# Redesigning a nanobody against a NirD/YgiW/YdeI protein

The target is a NirD/YgiW/YdeI family stress tolerance protein from Myxococcota, possibly a single domain of it.

Target sequence: MAKLRGTVRRSDLEGGTWQLETDQGERYQLTGKLDGARDGGKVELDGKVDRSAMSFQMTAPIFKVNKLKALP

Starting nanobody, numbered sequentially: QVQLQESGGGLVQPGGSLRLSCAASGRISSASFKSWFRQAPGKEREFVAVALASGGLTFYADSVQGRFTVSRDDAKNTVYLQMNSLKPEDTAVYYCAILEFRSGGPPLRYWGQGTQVTVSA

The predicted pose of the binder on its target:
Amino acid sequence: MAKLRGTVRRSDLEGGTWQLETDQGERYQLTGKLDGARDGGKVELDGKVDRSAMSFQMTAPIFKVNKLKALP
Amino acid sequence: QVQLQESGGGLVQPGGSLRLSCAASGRISSASFKSWFRQAPGKEREFVAVALASGGLTFYADSVQGRFTVSRDDAKNTVYLQMNSLKPEDTAVYYCAILEFRSGGPPLRYWGQGTQVTVSA
Repeated sequence: MAKLRGTVRRSDLEGGTWQLETDQGERYQLTGKLDGARDGGKVELDGKVDRSAMSFQMTAPIFKVNKLKALP
Repeated sequence: QVQLQESGGGLVQPGGSLRLSCAASGRISSASFKSWFRQAPGKEREFVAVALASGGLTFYADSVQGRFTVSRDDAKNTVYLQMNSLKPEDTAVYYCAILEFRSGGPPLRYWGQGTQVTVSA
């Protein structure tokens, strides 16, 4: 399990997916339990990096969210 | 064009240790994933370890978990792989790979040339 902190953005690509830009500038595609996500909202996410996204293609990784905490 | 170069490979006995280094020829943003992959003869290139920028997070392939440690030194533009308790099954060419995130564009991908690690009695 891992925690990531940053700003969520709604992307209209692929029918309205969510992305996280971490405070360090990394970008993740998000899946999982995203109740409470708001475009531009600051969050702390508990979840898991999808290790298949770390393989041969070096594409933007997927983070499967278990818990979303909105931050002020 | 930034180029990656691995070093520290060699021949080692089972149970031994090696430390790999990967140096970049130019600056790479700290907003990056710095990774190691390996390719054994007759096999596909496989993920070994990654150091994410956020929170010091690291992830490992199941086959190396507990034996290998990835770390990064962004000031030196370098990523390391400490390999302990080496087994013959770890014999492979090890590649450094970096995914660099940029504002306003797709991420850039960099691959190193590879360094040979051989674990043999």

Nothing here is measured in a lab: every structure and outcome is a computed prediction.

1. What does Ala53Ser/Phe59Trp do to affinity? It raises it, as modelled, and this design becomes the incumbent. In CDR2, Ser53 hydrogen-bonds to target Glu26 through its side chain, where alanine used its backbone. Trp59 lays a larger ring against target Val49, as Phe59 did with a smaller one. Either could explain the gain, which survives lost hydrogen bonds to target Thr22 and Arg51.

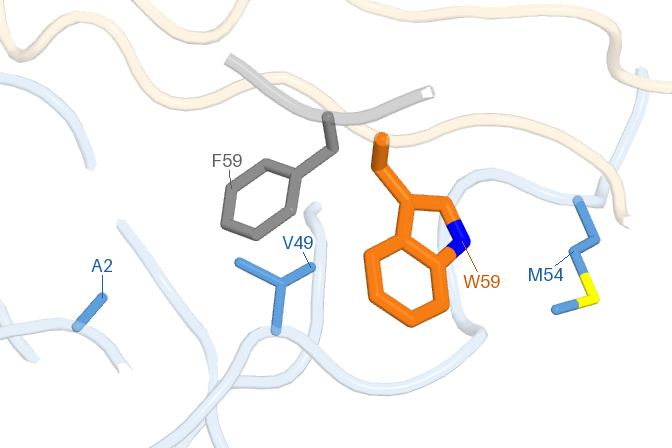
Phe59Trp near target Ala2, Val49 and Met54, with the old side chain gray, the new one orange and target residues blue. Each close-up shows one of several predicted models, with close polar atoms joined by dashes; some don't hold up in repeat predictions, and the text doesn't count them.

2. Does Glu100Asp bind better or worse than the incumbent? Worse, by prediction. Neither acid makes steady contact with the target from this CDR3 position, so the contacts leave the drop unexplained.

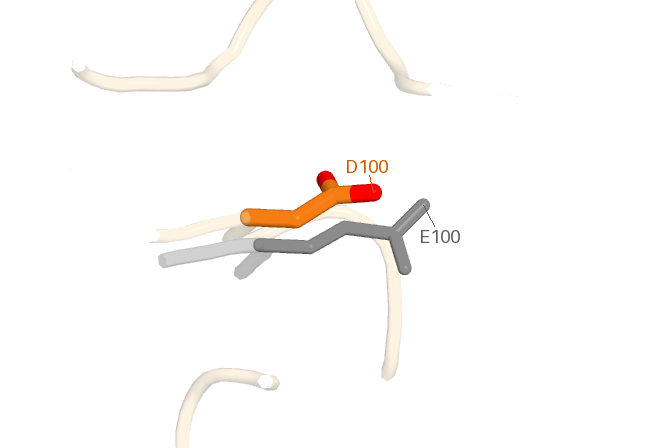
Glu100Asp, with no target residue close enough to draw.

3. Is Ser53Ala/Gly56Asp a gain, a loss or neutral? A predicted loss, with no reliable binding pose. Alanine removes the hydroxyl that bonded to target Glu26, while aspartate adds charge where a flexible CDR2 glycine had no lasting contact. Either could be responsible.

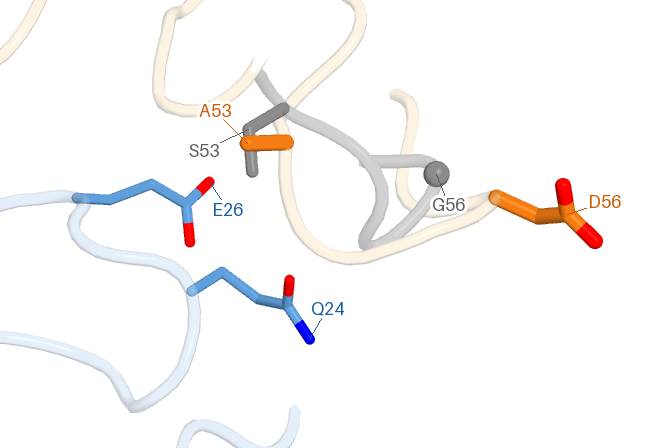
Ser53Ala/Gly56Asp beside target Gln24 and Glu26.

4. Is Leu52Ser good or bad for binding? Good, the prediction says, and it carries forward. This CDR2 leucine rested against target Val49, whereas serine only grazes target Glu26 and Tyr28. A small polar residue may fit better beside those polar groups.

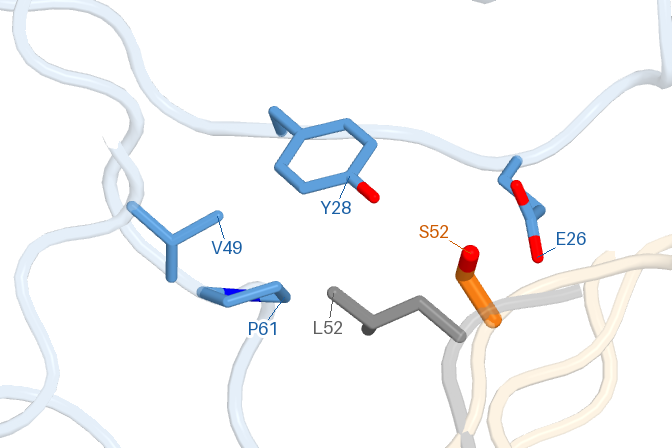
Leu52Ser among target Glu26, Tyr28, Val49 and Pro61.

5. Is the Phe33Val version a better binder? No, it is predicted to be far poorer, and its placement becomes uncertain. The CDR1 ring lay against target Glu26, Tyr28 and Pro61, a surface that valine is probably too short to span.

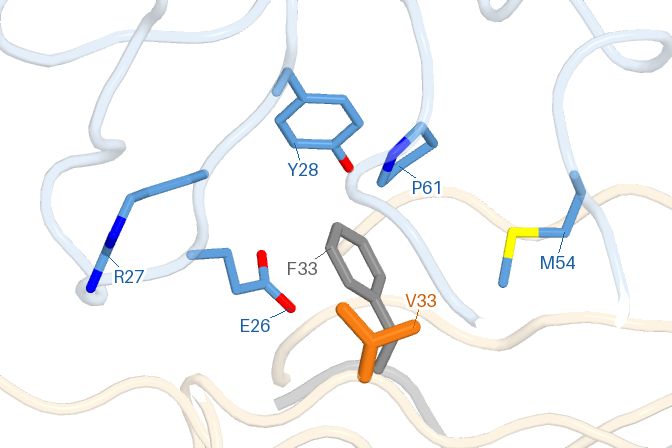
Phe33Val, laid onto the earlier pose, with target Glu26, Arg27, Tyr28, Met54 and Pro61.

6. How does Ser32His affect affinity? Computed affinity falls. Both residues merely brush target Glu26 from CDR1, and framework Trp111 loses contact with target Phe56. The bulkier ring may disturb the fit indirectly.

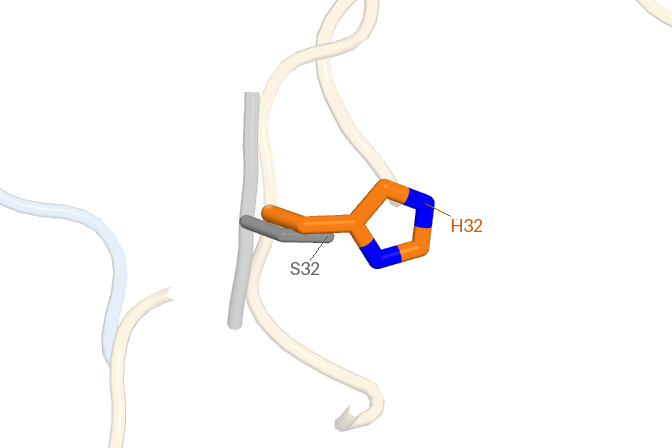
Ser32His, with no target residue within drawing range.

7. Would Trp59Phe bind better or worse? Far worse, in the model. Tryptophan reached both Val49 and Pro61 on the target, while phenylalanine keeps only Val49. The binder's Arg102 also loses its backbone hydrogen bond to target Arg27. This reversal suggests the larger ring contributed in round 1.

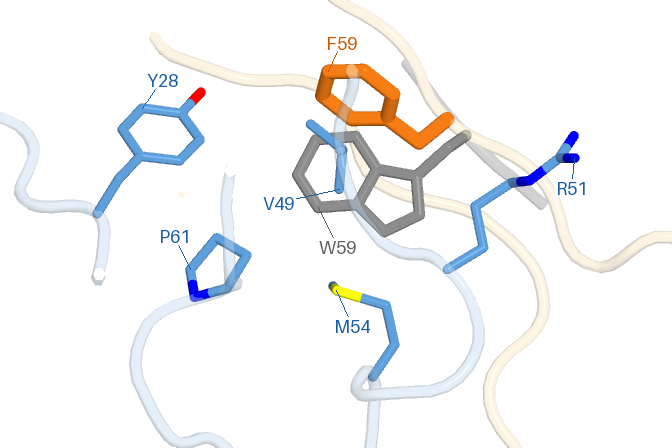
Trp59Phe with target Tyr28, Val49, Arg51, Met54 and Pro61.

8. Gain, loss or neutral for Ser30Ile/Ser53Thr/Leu99Phe? A computed loss. CDR1 position 30 shifts its faint contact from target Glu26 to Gln24, and Thr53 keeps the bonds to Glu26. In CDR3, Phe99 meets target Phe56 instead of Met58, and the binder's Phe37 and Ala97 also let go of Met58. Uncovering that hydrophobic methionine may outweigh the new contacts formed elsewhere.

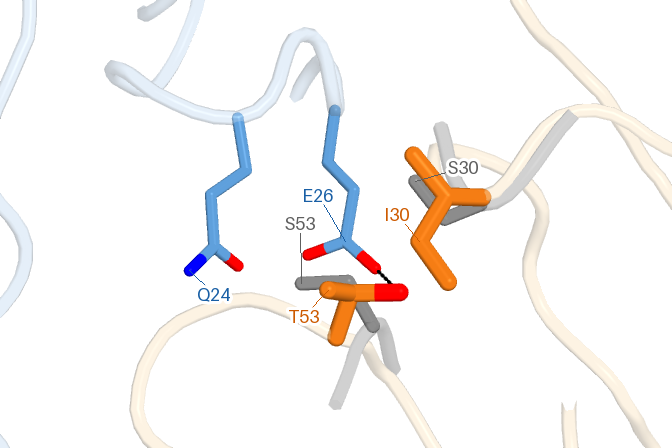
Ser53Thr and Ser30Ile near target Gln24 and Glu26.

9. Is Ser53Thr alone good or bad? Neither: predicted binding is about the same, and serine stays. Threonine preserves the backbone and side-chain hydrogen bonds to target Glu26 and adds contact with target Gln24. That points to Ile30 or Phe99 in the previous loss.

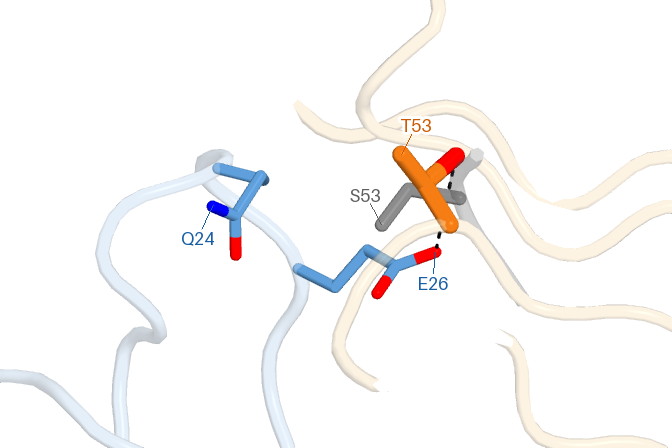
Ser53Thr beside target Gln24 and Glu26.

10. Does Ser35Tyr/Ser54Leu/Gly55Ala make a better binder? Yes, a far better one by prediction, and it is the new incumbent. Tyr35 in CDR1 presses against target Met58 and Leu54 in CDR2 against target Gln24, both of which the serines hardly reached. Position 55 remains without steady contact. The binder's Trp59 trades target Pro61 for Tyr28, and its Tyr60 regains a backbone bond to target Arg51. Fuller packing is a plausible cause, though no single replacement can claim it.

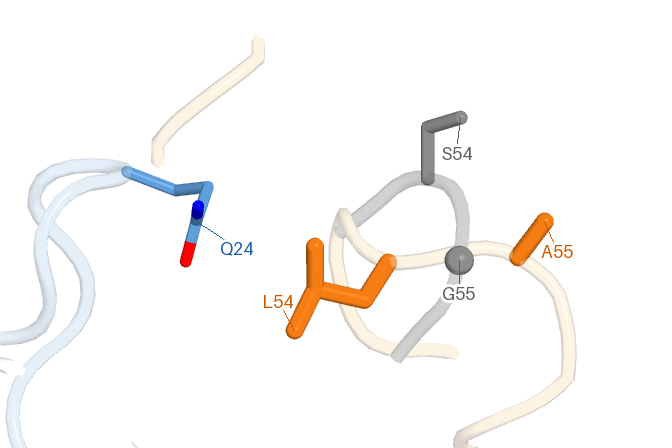
Ser54Leu and Gly55Ala near target Gln24.

11. What happens to affinity with Phe101Leu? Predicted affinity drops sharply, and no dependable pose emerges. The CDR3 phenylalanine lay against target Glu26 and Arg27. A flat ring can cover the stems of such long side chains, which branched leucine probably does less well.

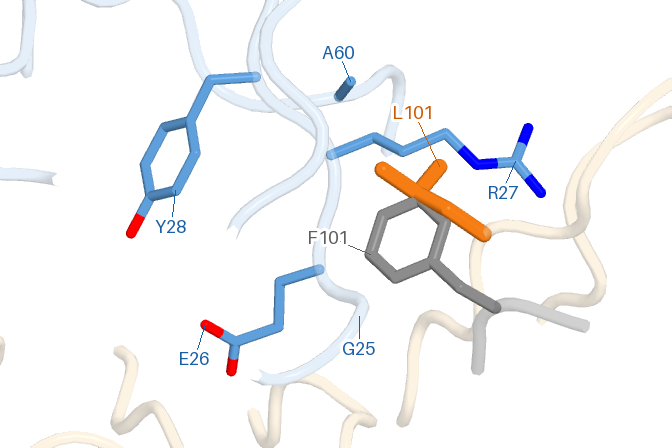
Phe101Leu, laid onto the earlier pose, with target Gly25, Glu26, Arg27, Tyr28 and Ala60.

12. Does binding improve or drop with Tyr35Ser/Ser52Gly/Leu54Ser? It is expected to drop. Ser35 scarcely reaches target Met58, and Gly52 loses a light touch on target Tyr28. Ser54 exchanges packing against target Gln24 for hydrogen bonds to Thr22 and Glu26. Those bonds apparently do not repay the combined losses.

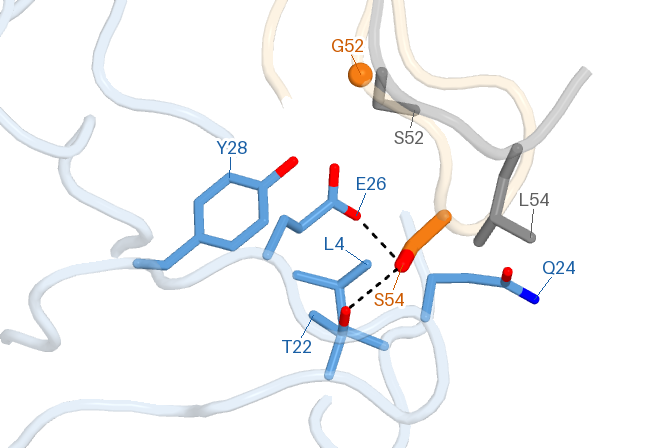
Leu54Ser and Ser52Gly with target Leu4, Thr22, Gln24, Glu26 and Tyr28.

13. Is Ser52Arg/Phe101Leu/Arg102His a gain or a loss? A large predicted loss, with the pose unresolved. Arg52 adds bulk where serine skimmed target Glu26 and Tyr28, and His102 replaces a CDR3 residue whose backbone bonded to target Arg27. Phe101Leu was very costly alone, so little can be said about the other two.

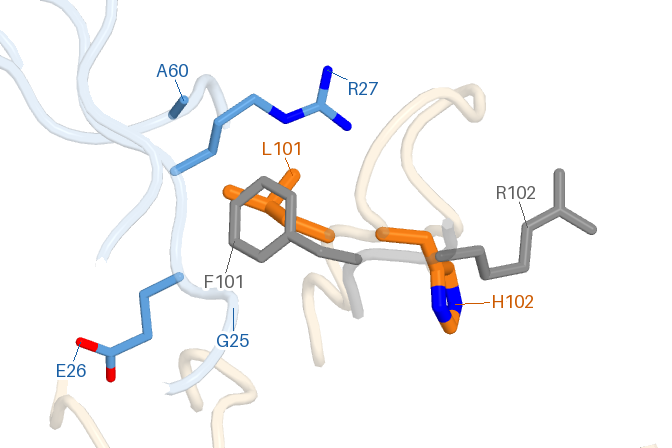
Phe101Leu and Arg102His near target Gly25, Glu26, Arg27 and Ala60.

14. Good or bad for binding: Ser52Arg/Arg109Thr? Very bad, as computed. Arg52 forms a salt bridge with target Glu26, but the binder's Ser53 loses its bonds to that residue. In CDR3, Thr109 still contacts target Met58 but lacks arginine's hydrogen bonds to the backbone of Gln57 and Met58. The new charge pair seems a poor trade for these two sets of bonds.

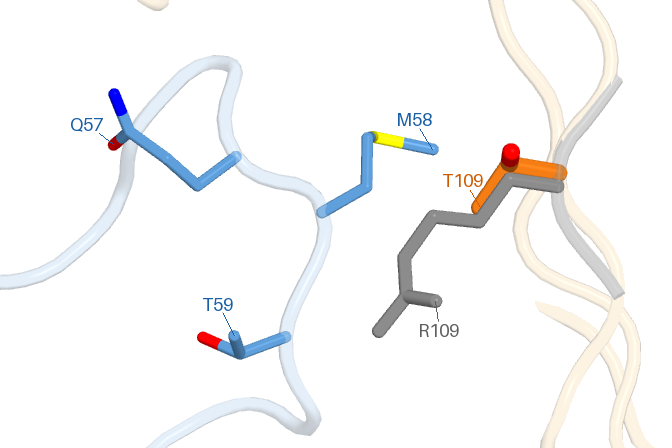
Arg109Thr with target Gln57, Met58 and Thr59.

15. Does Ser32Arg/Tyr110Leu outdo the incumbent? No, it is modelled as much weaker, without a trustworthy pose. Ser32 only grazed target Glu26, and Tyr110 in CDR3 only grazed target Met58. Such light contacts do not explain so large a loss.

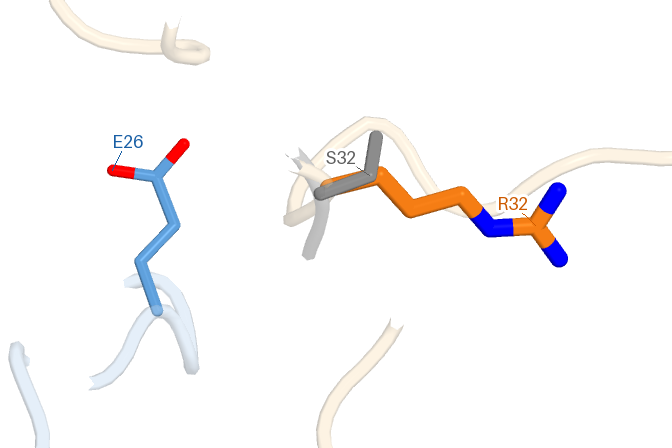
Ser32Arg near target Glu26.

16. What does Trp59Tyr do to affinity? It greatly reduces it, by prediction. Tyrosine keeps contact with target Val49 and Arg51 but loses Tyr28. As with phenylalanine, a single ring appears too small to bridge this patch.

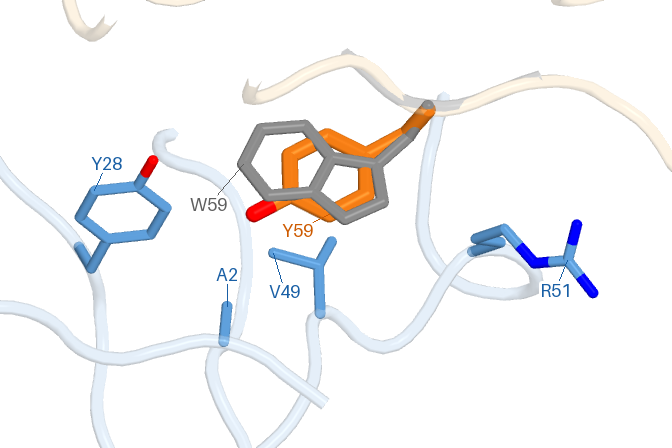
Trp59Tyr with target Ala2, Tyr28, Val49 and Arg51.

17. Is Ala31Leu/Ser32Lys/Phe101Ser better or worse? Worse, in the model, and the pose shifts. In CDR1, Leu31 loses alanine's contact with target Gly25, while Lys32 settles against target Glu26. Ser101 leaves Glu26, stays against Arg27 and hydrogen-bonds to target Gln19 and the Thr59 backbone. The rearrangement also costs the binder's Ser53 its bonds to Glu26, which may be part of the trouble.

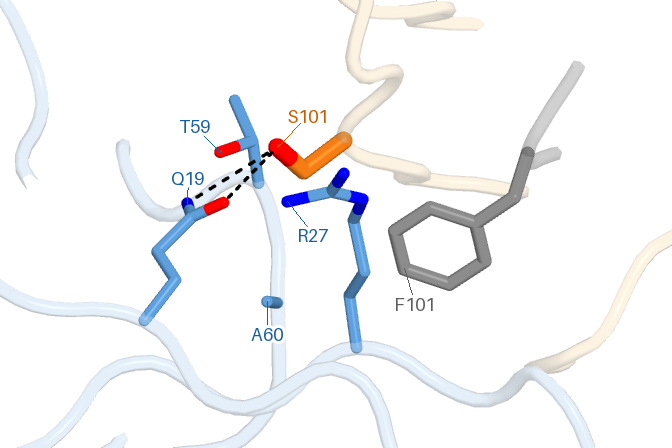
Phe101Ser, with the old binder laid onto the new pose, near target Gln19, Arg27, Thr59 and Ala60.

18. Does Leu54Asp count as a gain, a loss or neutral? A large computed loss. Leucine's packing against target Gln24 disappears, and a negative charge arrives close to target Glu26. Repulsion between the two acids probably adds to the cost.

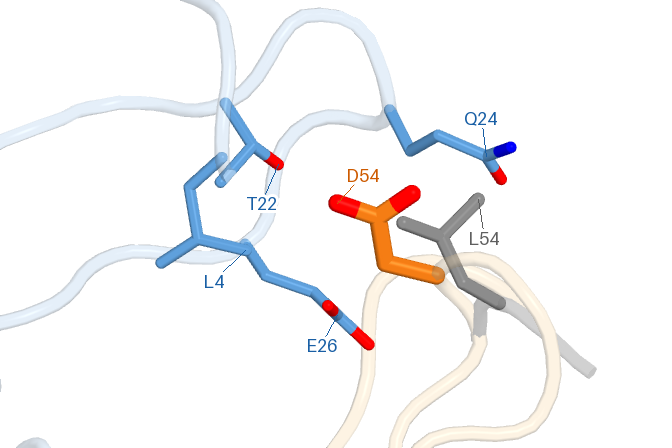
Leu54Asp with target Leu4, Thr22, Gln24 and Glu26.

19. Is Ser30Gly/Tyr35Gly/Leu54Asn good or bad? Very bad for predicted binding. Gly30 gives up a slight contact with target Glu26, and Gly35 abandons target Met58. Asn54 still meets target Gln24 and bonds to Glu26 through its backbone, but the binder's Ser53 loses its side-chain bond there. Removing the tyrosine may matter, though it is not tested alone.

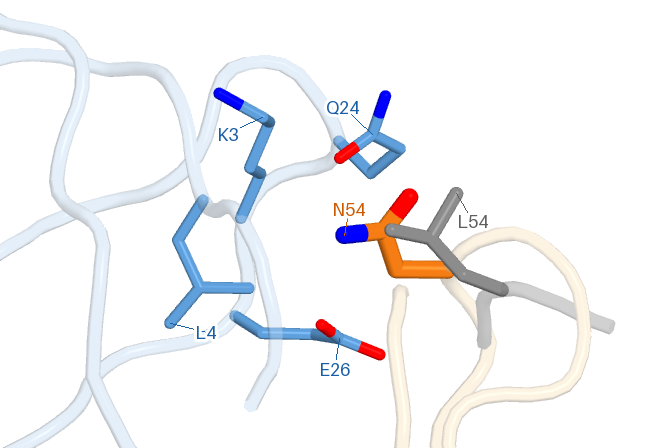
Leu54Asn with target Lys3, Leu4, Gln24 and Glu26.

The best design is the one from round 10, carrying Ser35Tyr/Leu52Ser/Ala53Ser/Ser54Leu/Gly55Ala/Phe59Trp. It is predicted to bind far better than the start, with a confidently modelled interface.

Final sequence: QVQLQESGGGLVQPGGSLRLSCAASGRISSASFKYWFRQAPGKEREFVAVASSLAGLTWYADSVQGRFTVSRDDAKNTVYLQMNSLKPEDTAVYYCAILEFRSGGPPLRYWGQGTQVTVSA

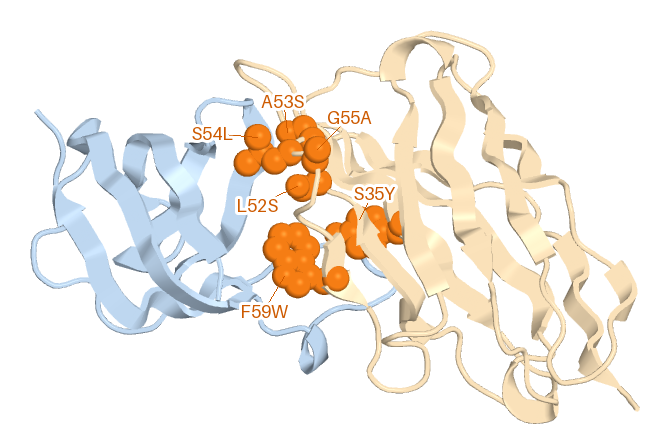
The final complex, with the target pale blue, the binder pale orange and side chains that differ from the start as orange spheres.

So what does this target want? The predictions favor aromatic rings against its strands: the binder's Phe33 over target Glu26, Tyr28 and Pro61, Phe101 along Glu26 and Arg27, and Trp59 across Tyr28, Val49 and Arg51. Around target Glu26, they favor a small serine at binder position 52, a serine or threonine hydroxyl at 53, and leucine at 54 to pack against target Gln24.

They also favor keeping target Met58 enclosed by the binder's Tyr35, Phe37, Ala97, Leu99 and Trp111, with Arg109 bonding to the target loop's backbone, though this evidence comes from combined replacements. The binder's framework Phe47 against target Met54, and its Asp62 salt bridge to target Arg51, are present at both start and finish but untested.

The predictions argue against shrinking the three key rings, placing an acid at binder position 54, enlarging Ser32 or shortening Glu100. A new salt bridge or hydrogen bond is no sure gain when it comes at the expense of existing packing or Ser53's hold on target Glu26.